Student: Which surface does this minibinder cover? The target is a bacterial HPt domain-containing protein.

Target sequence: MLEKAEQVLAGLSDSYLDWVQEDLKNISAAFEELKAGKGDQTKILGDIFRISHDVKGQGGSFGYNLMTAVGNELCRMLEKLPSPIGPAHVEAIGVHVDSMKLIIAQKMKGDAGQAGAAILAGLQKVSAKLTT

Starting binder: HMSEGERERERERDREIFERLLNRLIFFILVFSADPNEPVTEEELDIFNILYNEAASLGFKSDRLDEAKRRIEFLSQ

A model of the two together, with the target as the first chain:
Amino acid sequence: MLEKAEQVLAGLSDSYLDWVQEDLKNISAAFEELKAGKGDQTKILGDIFRISHDVKGQGGSFGYNLMTAVGNELCRMLEKLPSPIGPAHVEAIGVHVDSMKLIIAQKMKGDAGQAGAAILAGLQKVSAKLTT
Amino acid sequence: HMSEGERERERERDREIFERLLNRLIFFILVFSADPNEPVTEEELDIFNILYNEAASLGFKSDRLDEAKRRIEFLSQ
């Protein structure tokens, strides 16, 4: 029973990589729209928040705790941003999106050790610098 | 099993992601220091070096990554 459950969870971890690709595609596209200055900034930021929230909610269930932490950090930062945002805020969002892409590209399961801690600490420094 | 071409494209994609991440972190160190003339903190340098070394251990090297490393080390003096 326990060994079977562990095998199912391992299989779900591999499925997460397939599932999250659509979210990464969509958040990347939203970020490029934000960078280009096209469209409604408030709507685009809302889309980025929604996708980040979905990534946050699912990462832990699939054994990607670092992805959950990054998704949470992006959600928390987005809630604190001014309206409208400036170029530094756009770059801050980009760092979080790049971190998510790296986690999936390198299959950084769990908390991912020292590299994962560095990613999360870096994002926290970026967010802190933007919120005085 | 992935073909040789597929593995090469995957490595190039990963290299680009590492390059962007590191360049953005340097951007924030430069822009969000209280003064452009302030040195990079030891903590900020440690964060960069951990990520740079991870990229190198995976075989990702580029002139852009090496330039980023030189810039942050210069700014940490």

Tutor: Two binder helices lie across a helical surface running roughly from the target's A88 to L130, where small and hydrophobic side chains mix with charged ones. All the structures and binding effects here come from computation, with no measurement behind them. Each mutant is made from the baseline, the best design so far, and is carried forward only if it improves on it.

Student: In the binder's first helix, F32 touches the target's A88, K129 and L130, with a backbone hydrogen bond to K129. What does F to I at position 32 do?

Tutor: Predicted binding is reduced, and the model cannot place the mutant reliably. Isoleucine is still hydrophobic, but probably lacks the ring's reach and broad face.

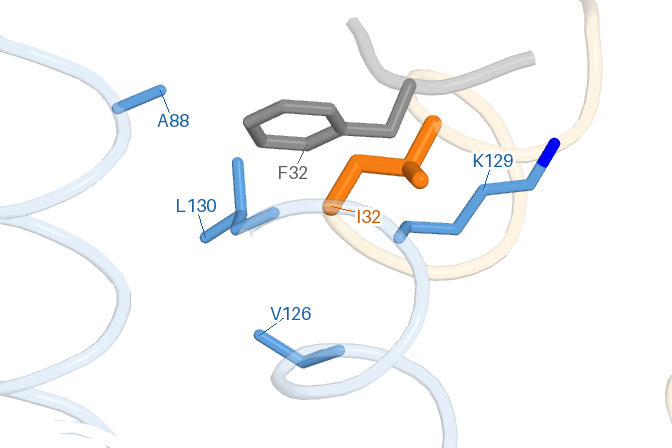
F to I at position 32 near the target's A88, K129 and L130, with the old side chain gray, the new one orange and target residues blue. Only one of the repeated predictions is pictured each time, with dashes for its possible hydrogen bonds; some don't hold up in repeat predictions, and the text doesn't count them.

Student: On the same helix, L21 rests against the target's D98. What about L to N at position 21?

Tutor: That is predicted to be very harmful, leaving no dependable pose. The lone contact explains little, but a polar amide may be costly to bury, and asparagine favors helices less than leucine does.

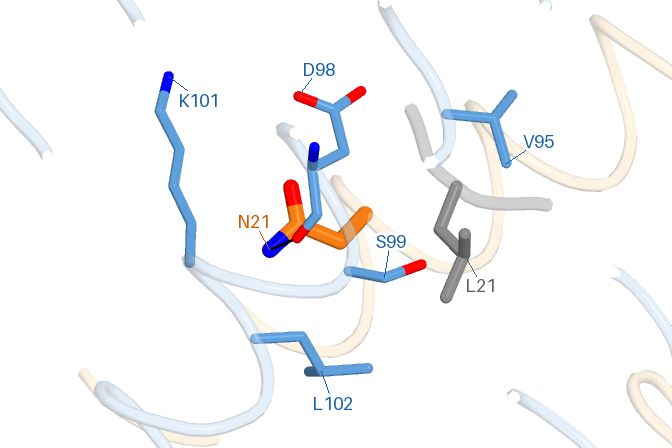
L to N at position 21, with the target's V95, D98 and L102.

Student: In the second helix, E43 forms a salt bridge with the target's K125, and I47 lies over its A121 and G122. Suppose we combine E to N at position 43 and I to M at position 47?

Tutor: Predicted binding is greatly reduced, and the binder's placement becomes uncertain. Losing the charge pair or reshaping the hydrophobic contact could each be responsible.

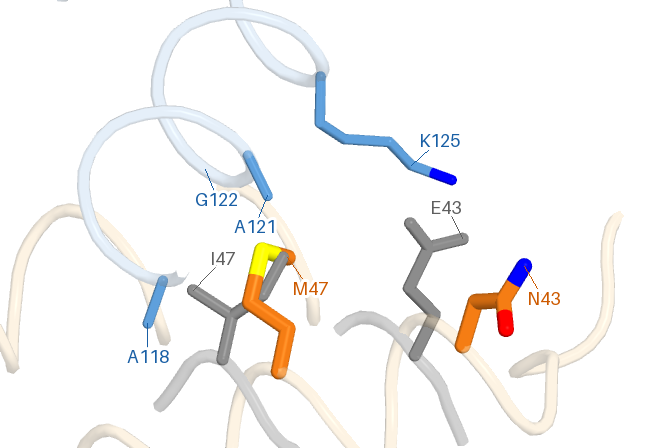
E to N at position 43 and I to M at position 47, with the target's A121, G122 and K125.

Student: The binder's E44 touches the target's K125 and pairs with its K129. How does E to K at position 44 fare?

Tutor: The charge reversal is predicted to be very harmful, and no trustworthy complex emerges. A positive side chain beside two target lysines probably turns attraction into repulsion.

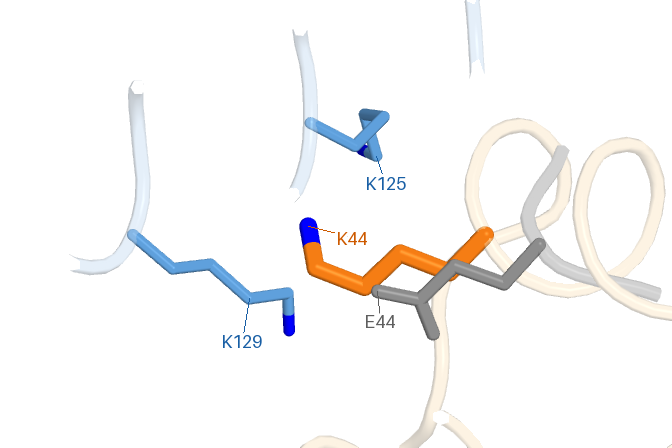
E to K at position 44, overlaid on the baseline's pose, with the target's K125 and K129.

Student: Along from I47, the binder's I50 covers the target's Q114 and A118. What comes of I to L at position 47 with I to D at position 50?

Tutor: Predicted binding is sharply reduced, with no settled pose. Aspartate may put an unpartnered charge against alanine, though this pair cannot separate the two mutations.

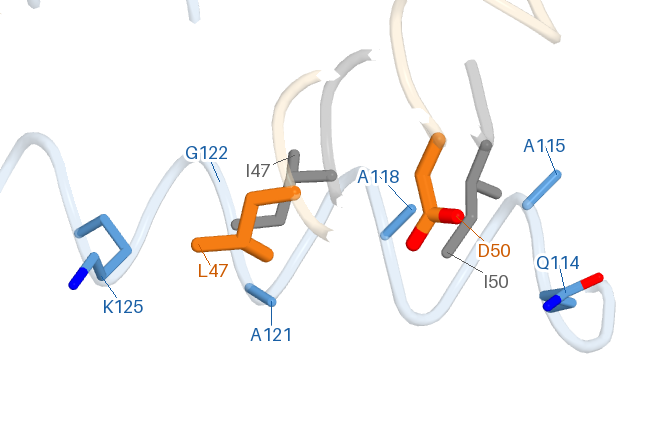
I to L at position 47 and I to D at position 50, overlaid on the baseline's pose, with the target's Q114, A118, A121 and G122.

Student: The binder's F28 contacts the target's E91, A92, V95 and V126, while F60, in a binder loop, only grazes Q106. What about F to I at both positions 28 and 60?

Tutor: Together they are predicted to be very harmful, and the docking is unreliable. Position 28 is the likelier cause, since its ring spans two target helices.

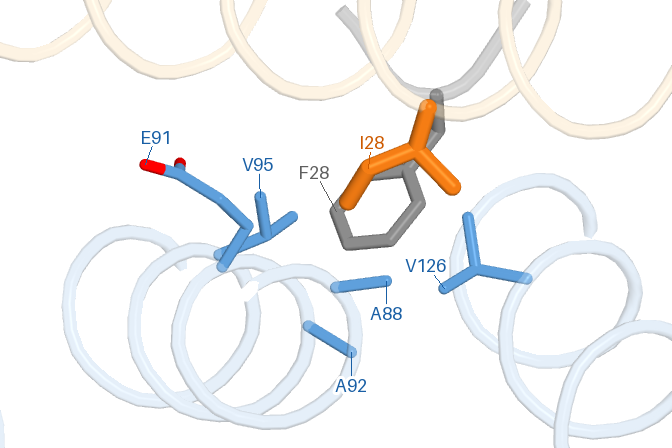
F to I at position 28, with the target's E91, A92, V95 and V126.

Student: And I to L at position 47 alone, over the target's A121 and G122?

Tutor: Even that is predicted to be very harmful, again without a credible pose. Alanine and glycine offer a shallow surface, so the fit may depend on isoleucine's exact shape. This mutation could account for the earlier result with D50, leaving aspartate's own effect unknown.

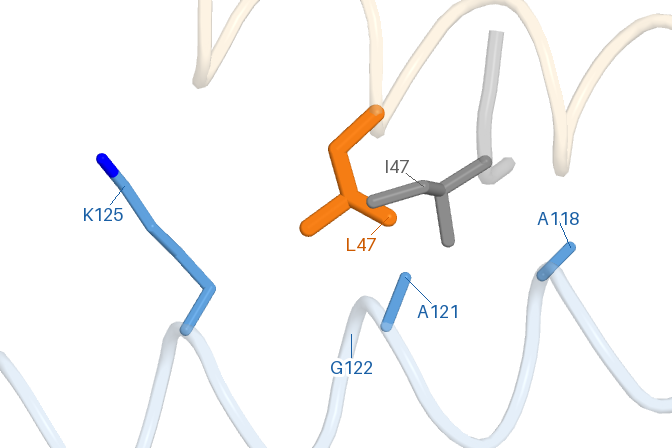
I to L at position 47, with the target's A118, A121, G122 and K125.

Student: Take those same sites, F28 by the target's V95 and V126 and I47 by its A121. What happens with F to V at position 28 and I to V at position 47?

Tutor: Predicted binding is much reduced, and the model finds no convincing arrangement. Both side chains shrink and may leave gaps, but their shares are unclear.

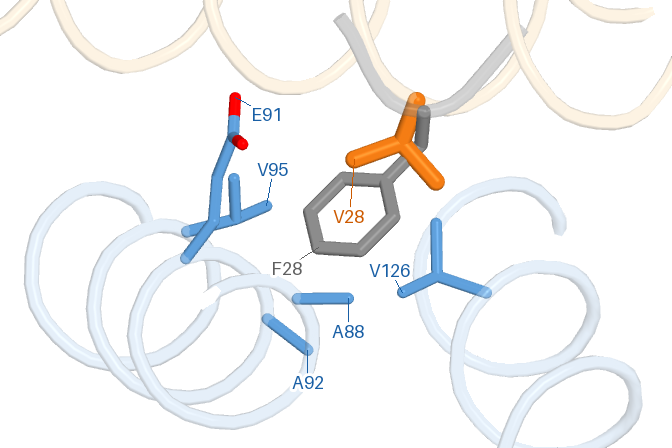
F to V at position 28, with the target's E91, A92, V95 and V126.

Student: In the first helix, F18 leans on the target's L102 and Q106. What does F to L at position 18 give?

Tutor: It is predicted to be harmful, and the pose becomes doubtful. Leucine may fill less of the space that the ring occupies in this baseline.

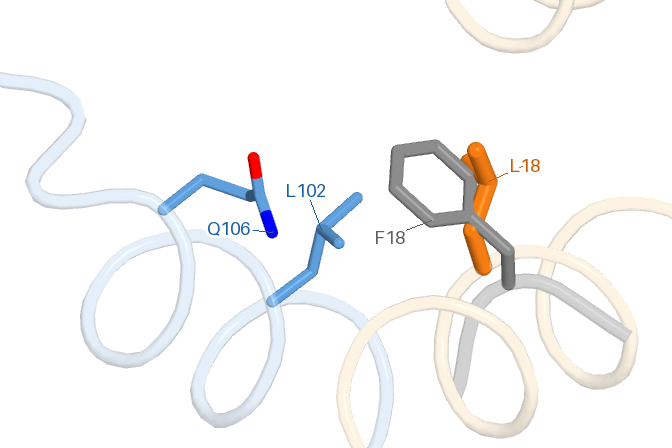
F to L at position 18, with the target's L102 and Q106.

Student: The second helix's E54 touches the target's A115, and F60 has that faint contact with Q106. What about E to F at position 54 with F to I at position 60?

Tutor: Predicted binding is greatly improved, and this mutant becomes the baseline. F54 keeps A115 and reaches the target's M108, while I60 makes no lasting target contact. The binder's I47 gains A118, and its L51 loses I119. Added hydrophobic contact or a better-settled loop might explain the gain, but neither mutation can take the credit alone.

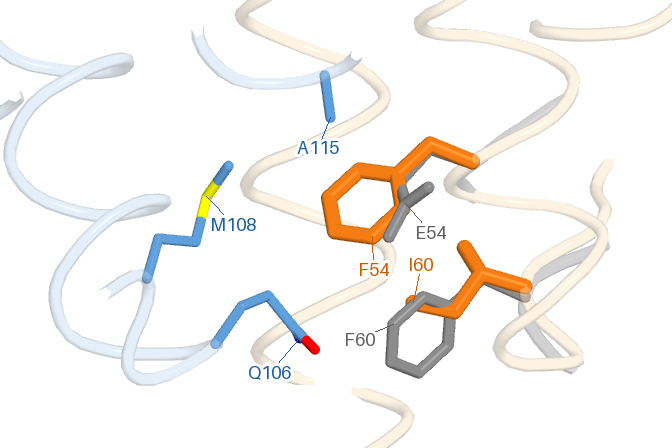
E to F at position 54 and F to I at position 60, with the target's Q106, M108 and A115.

Student: In the first helix, R24 touches the target's F31, G94 and V95 and forms salt bridges with E91 and D98, close to the target's positive K35. How about R to I at position 24?

Tutor: It is predicted to be helpful and joins the baseline. The pose shifts, and I24 sits against the target's D98 and S99. The binder's I17 trades K101 for A105 and Q106, and its R20 gains K101. Its D14 loses a hydrogen bond to Q106, and F18 leaves L102. A compact side chain, free of repulsion from K35, may let the helix seat well enough to outweigh two salt bridges.

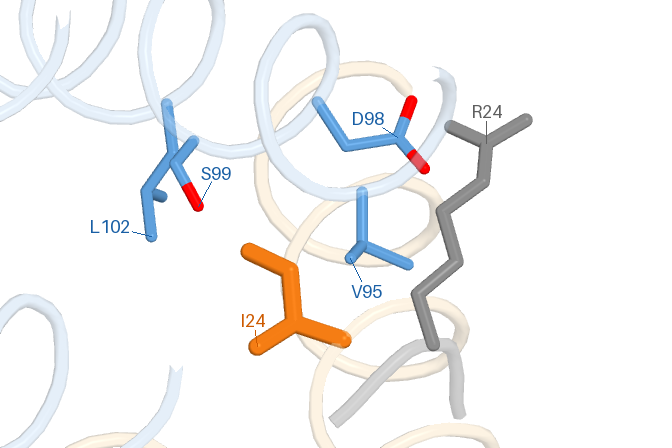
R to I at position 24, with the old binder overlaid on the new pose and the target's V95, D98, S99 and L102.

Student: The binder's R20 now touches the target's D98, K101 and L102, pairing with D98 but sharing K101's charge. What does R to L at position 20 do?

Tutor: Predicted binding is essentially unchanged, so the baseline keeps arginine. Leucine touches the same three residues. Perhaps losing an attraction and a repulsion roughly cancels out.

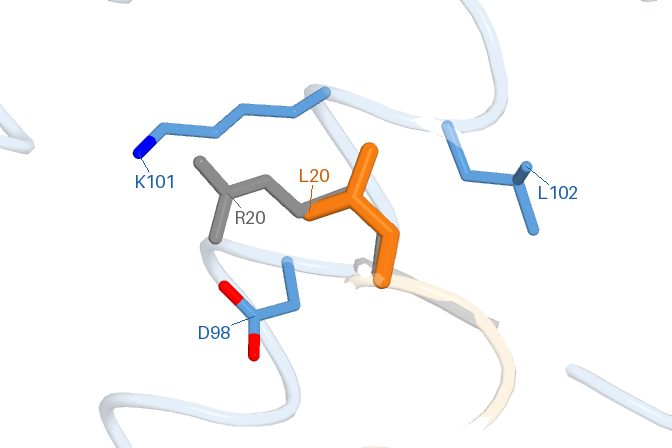
R to L at position 20, with the target's D98, K101 and L102.

Student: Nearby, the binder's E16 just brushes the target's K101 and A105. And E to V at position 16?

Tutor: It is predicted to be harmless, but offers no gain to keep. V16 settles against A105 while the binder's R20 loses L102, which may be an even trade.

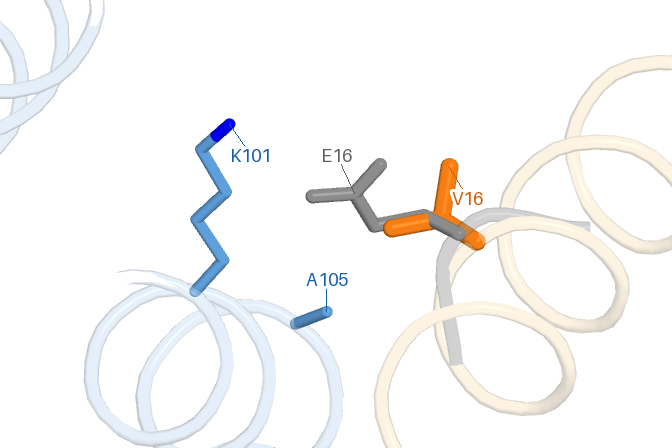
E to V at position 16, with the target's K101 and A105.

Student: In this baseline, the binder's V31 meets the target's V126 and K129, and F32 lies against its K125. What about V to K at position 31 with F to R at position 32?

Tutor: The pair is predicted to be very harmful, with no reliable placement. Two positive charges replace hydrophobic side chains beside target lysines, so repulsion and lost packing are both plausible, from either mutation.

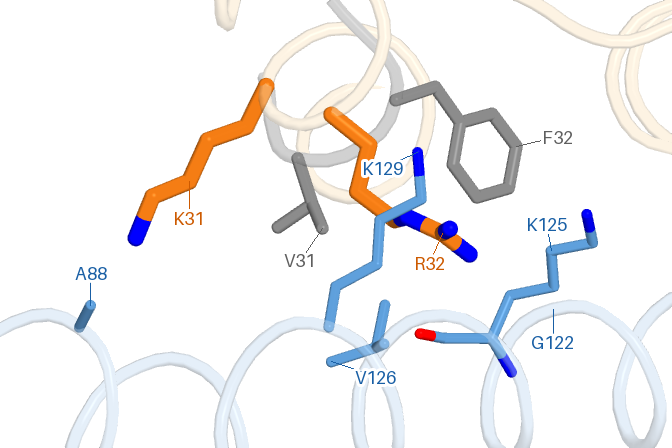
V to K at position 31 and F to R at position 32, overlaid on the baseline's pose, with the target's K125, V126 and K129.

Student: The binder's E44 now pairs with both K125 and K129 on the target. What follows from E to R at position 44?

Tutor: Predicted binding is reduced. R44 loses both salt bridges and sits near the like charge of K129, although the binder's I24 gains V95 and its I47 gains K125. As with lysine here, repulsion is the likely reason.

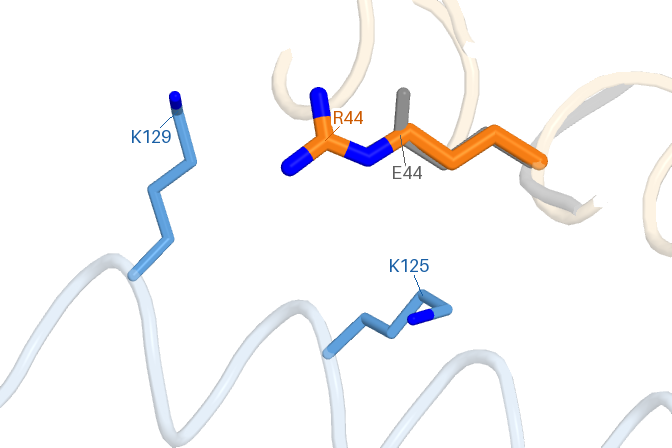
E to R at position 44, with the target's K125 and K129.

Student: The binder's F54 touches the target's M108 and A115. What if we go back, with F to E at position 54?

Tutor: The reversal is predicted to be helpful, making this the baseline. E54 keeps only A115. The binder's I24 gains V95 and its F32 gains G122 and V126, while V31 loses V126, I47 loses G122, and E44 loses its salt bridge to K129. These exchanges give no clear explanation. Since the ring is dispensable, I60 may have driven the earlier gain, though position 24 has also changed since then.

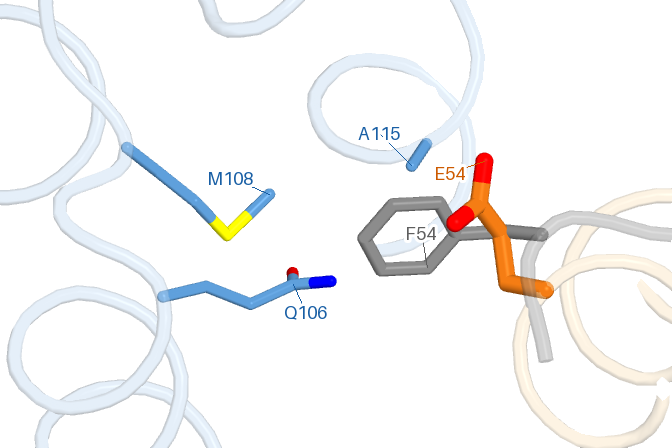
F to E at position 54, with the target's Q106, M108 and A115.

Student: R20 still meets the target's D98, K101 and L102, whereas Y52 in the second helix has no consistent target contact. What about R to L at position 20 with Y to F at position 52?

Tutor: Predicted binding is about unchanged, and neither mutation is kept. L20 again covers the same residues, and F52 makes no stable contact, so the lost hydroxyl probably matters little.

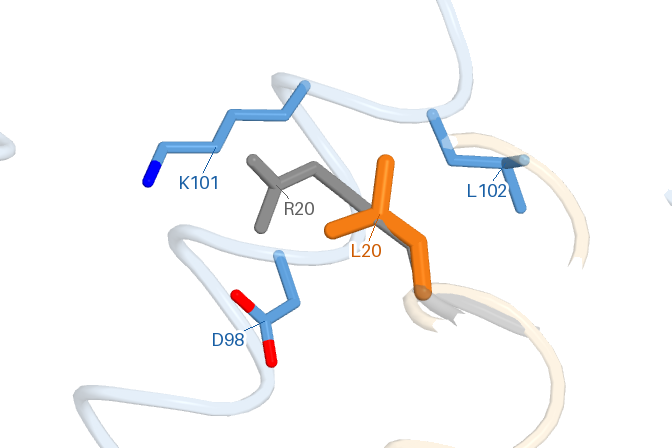
R to L at position 20, with the target's D98, K101 and L102.

Student: Which design is best overall, and what does this target want?

Tutor: The best carries R to I at position 24 and F to I at position 60. Its predicted binding is greatly improved over the start, with a confidently modelled interface.

Final binder: HMSEGERERERERDREIFERLLNILIFFILVFSADPNEPVTEEELDIFNILYNEAASLGIKSDRLDEAKRRIEFLSQ

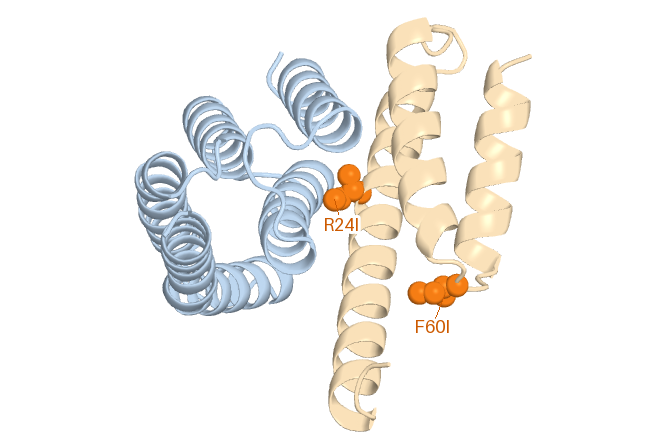
The whole final complex, with the target pale blue, the binder pale orange and side chains that differ from the start as orange spheres.

Tutor: The predictions favor a hydrophobic face on the binder's first helix. I17 and L21 cover the target's L102, I24 meets V95, D98 and S99, and the rings of F27, F28 and F32 gather around V126. On the second helix, they favor isoleucine at 47, against the target's A118 and A121, with I50 and L51 alongside and the acidic E43 and E44 paired with K125. The evidence for 28, 31, 43 and 50 comes only from combined mutations.

Binder positions 16, 20 and 52 look tolerant, glutamate beats phenylalanine at 54, and isoleucine appears to suit the loop at 60. The predictions argue against positive charges facing the target's K125 and K129, asparagine at 21, leucine at 47, and smaller replacements for the rings at 18, 28 and 32.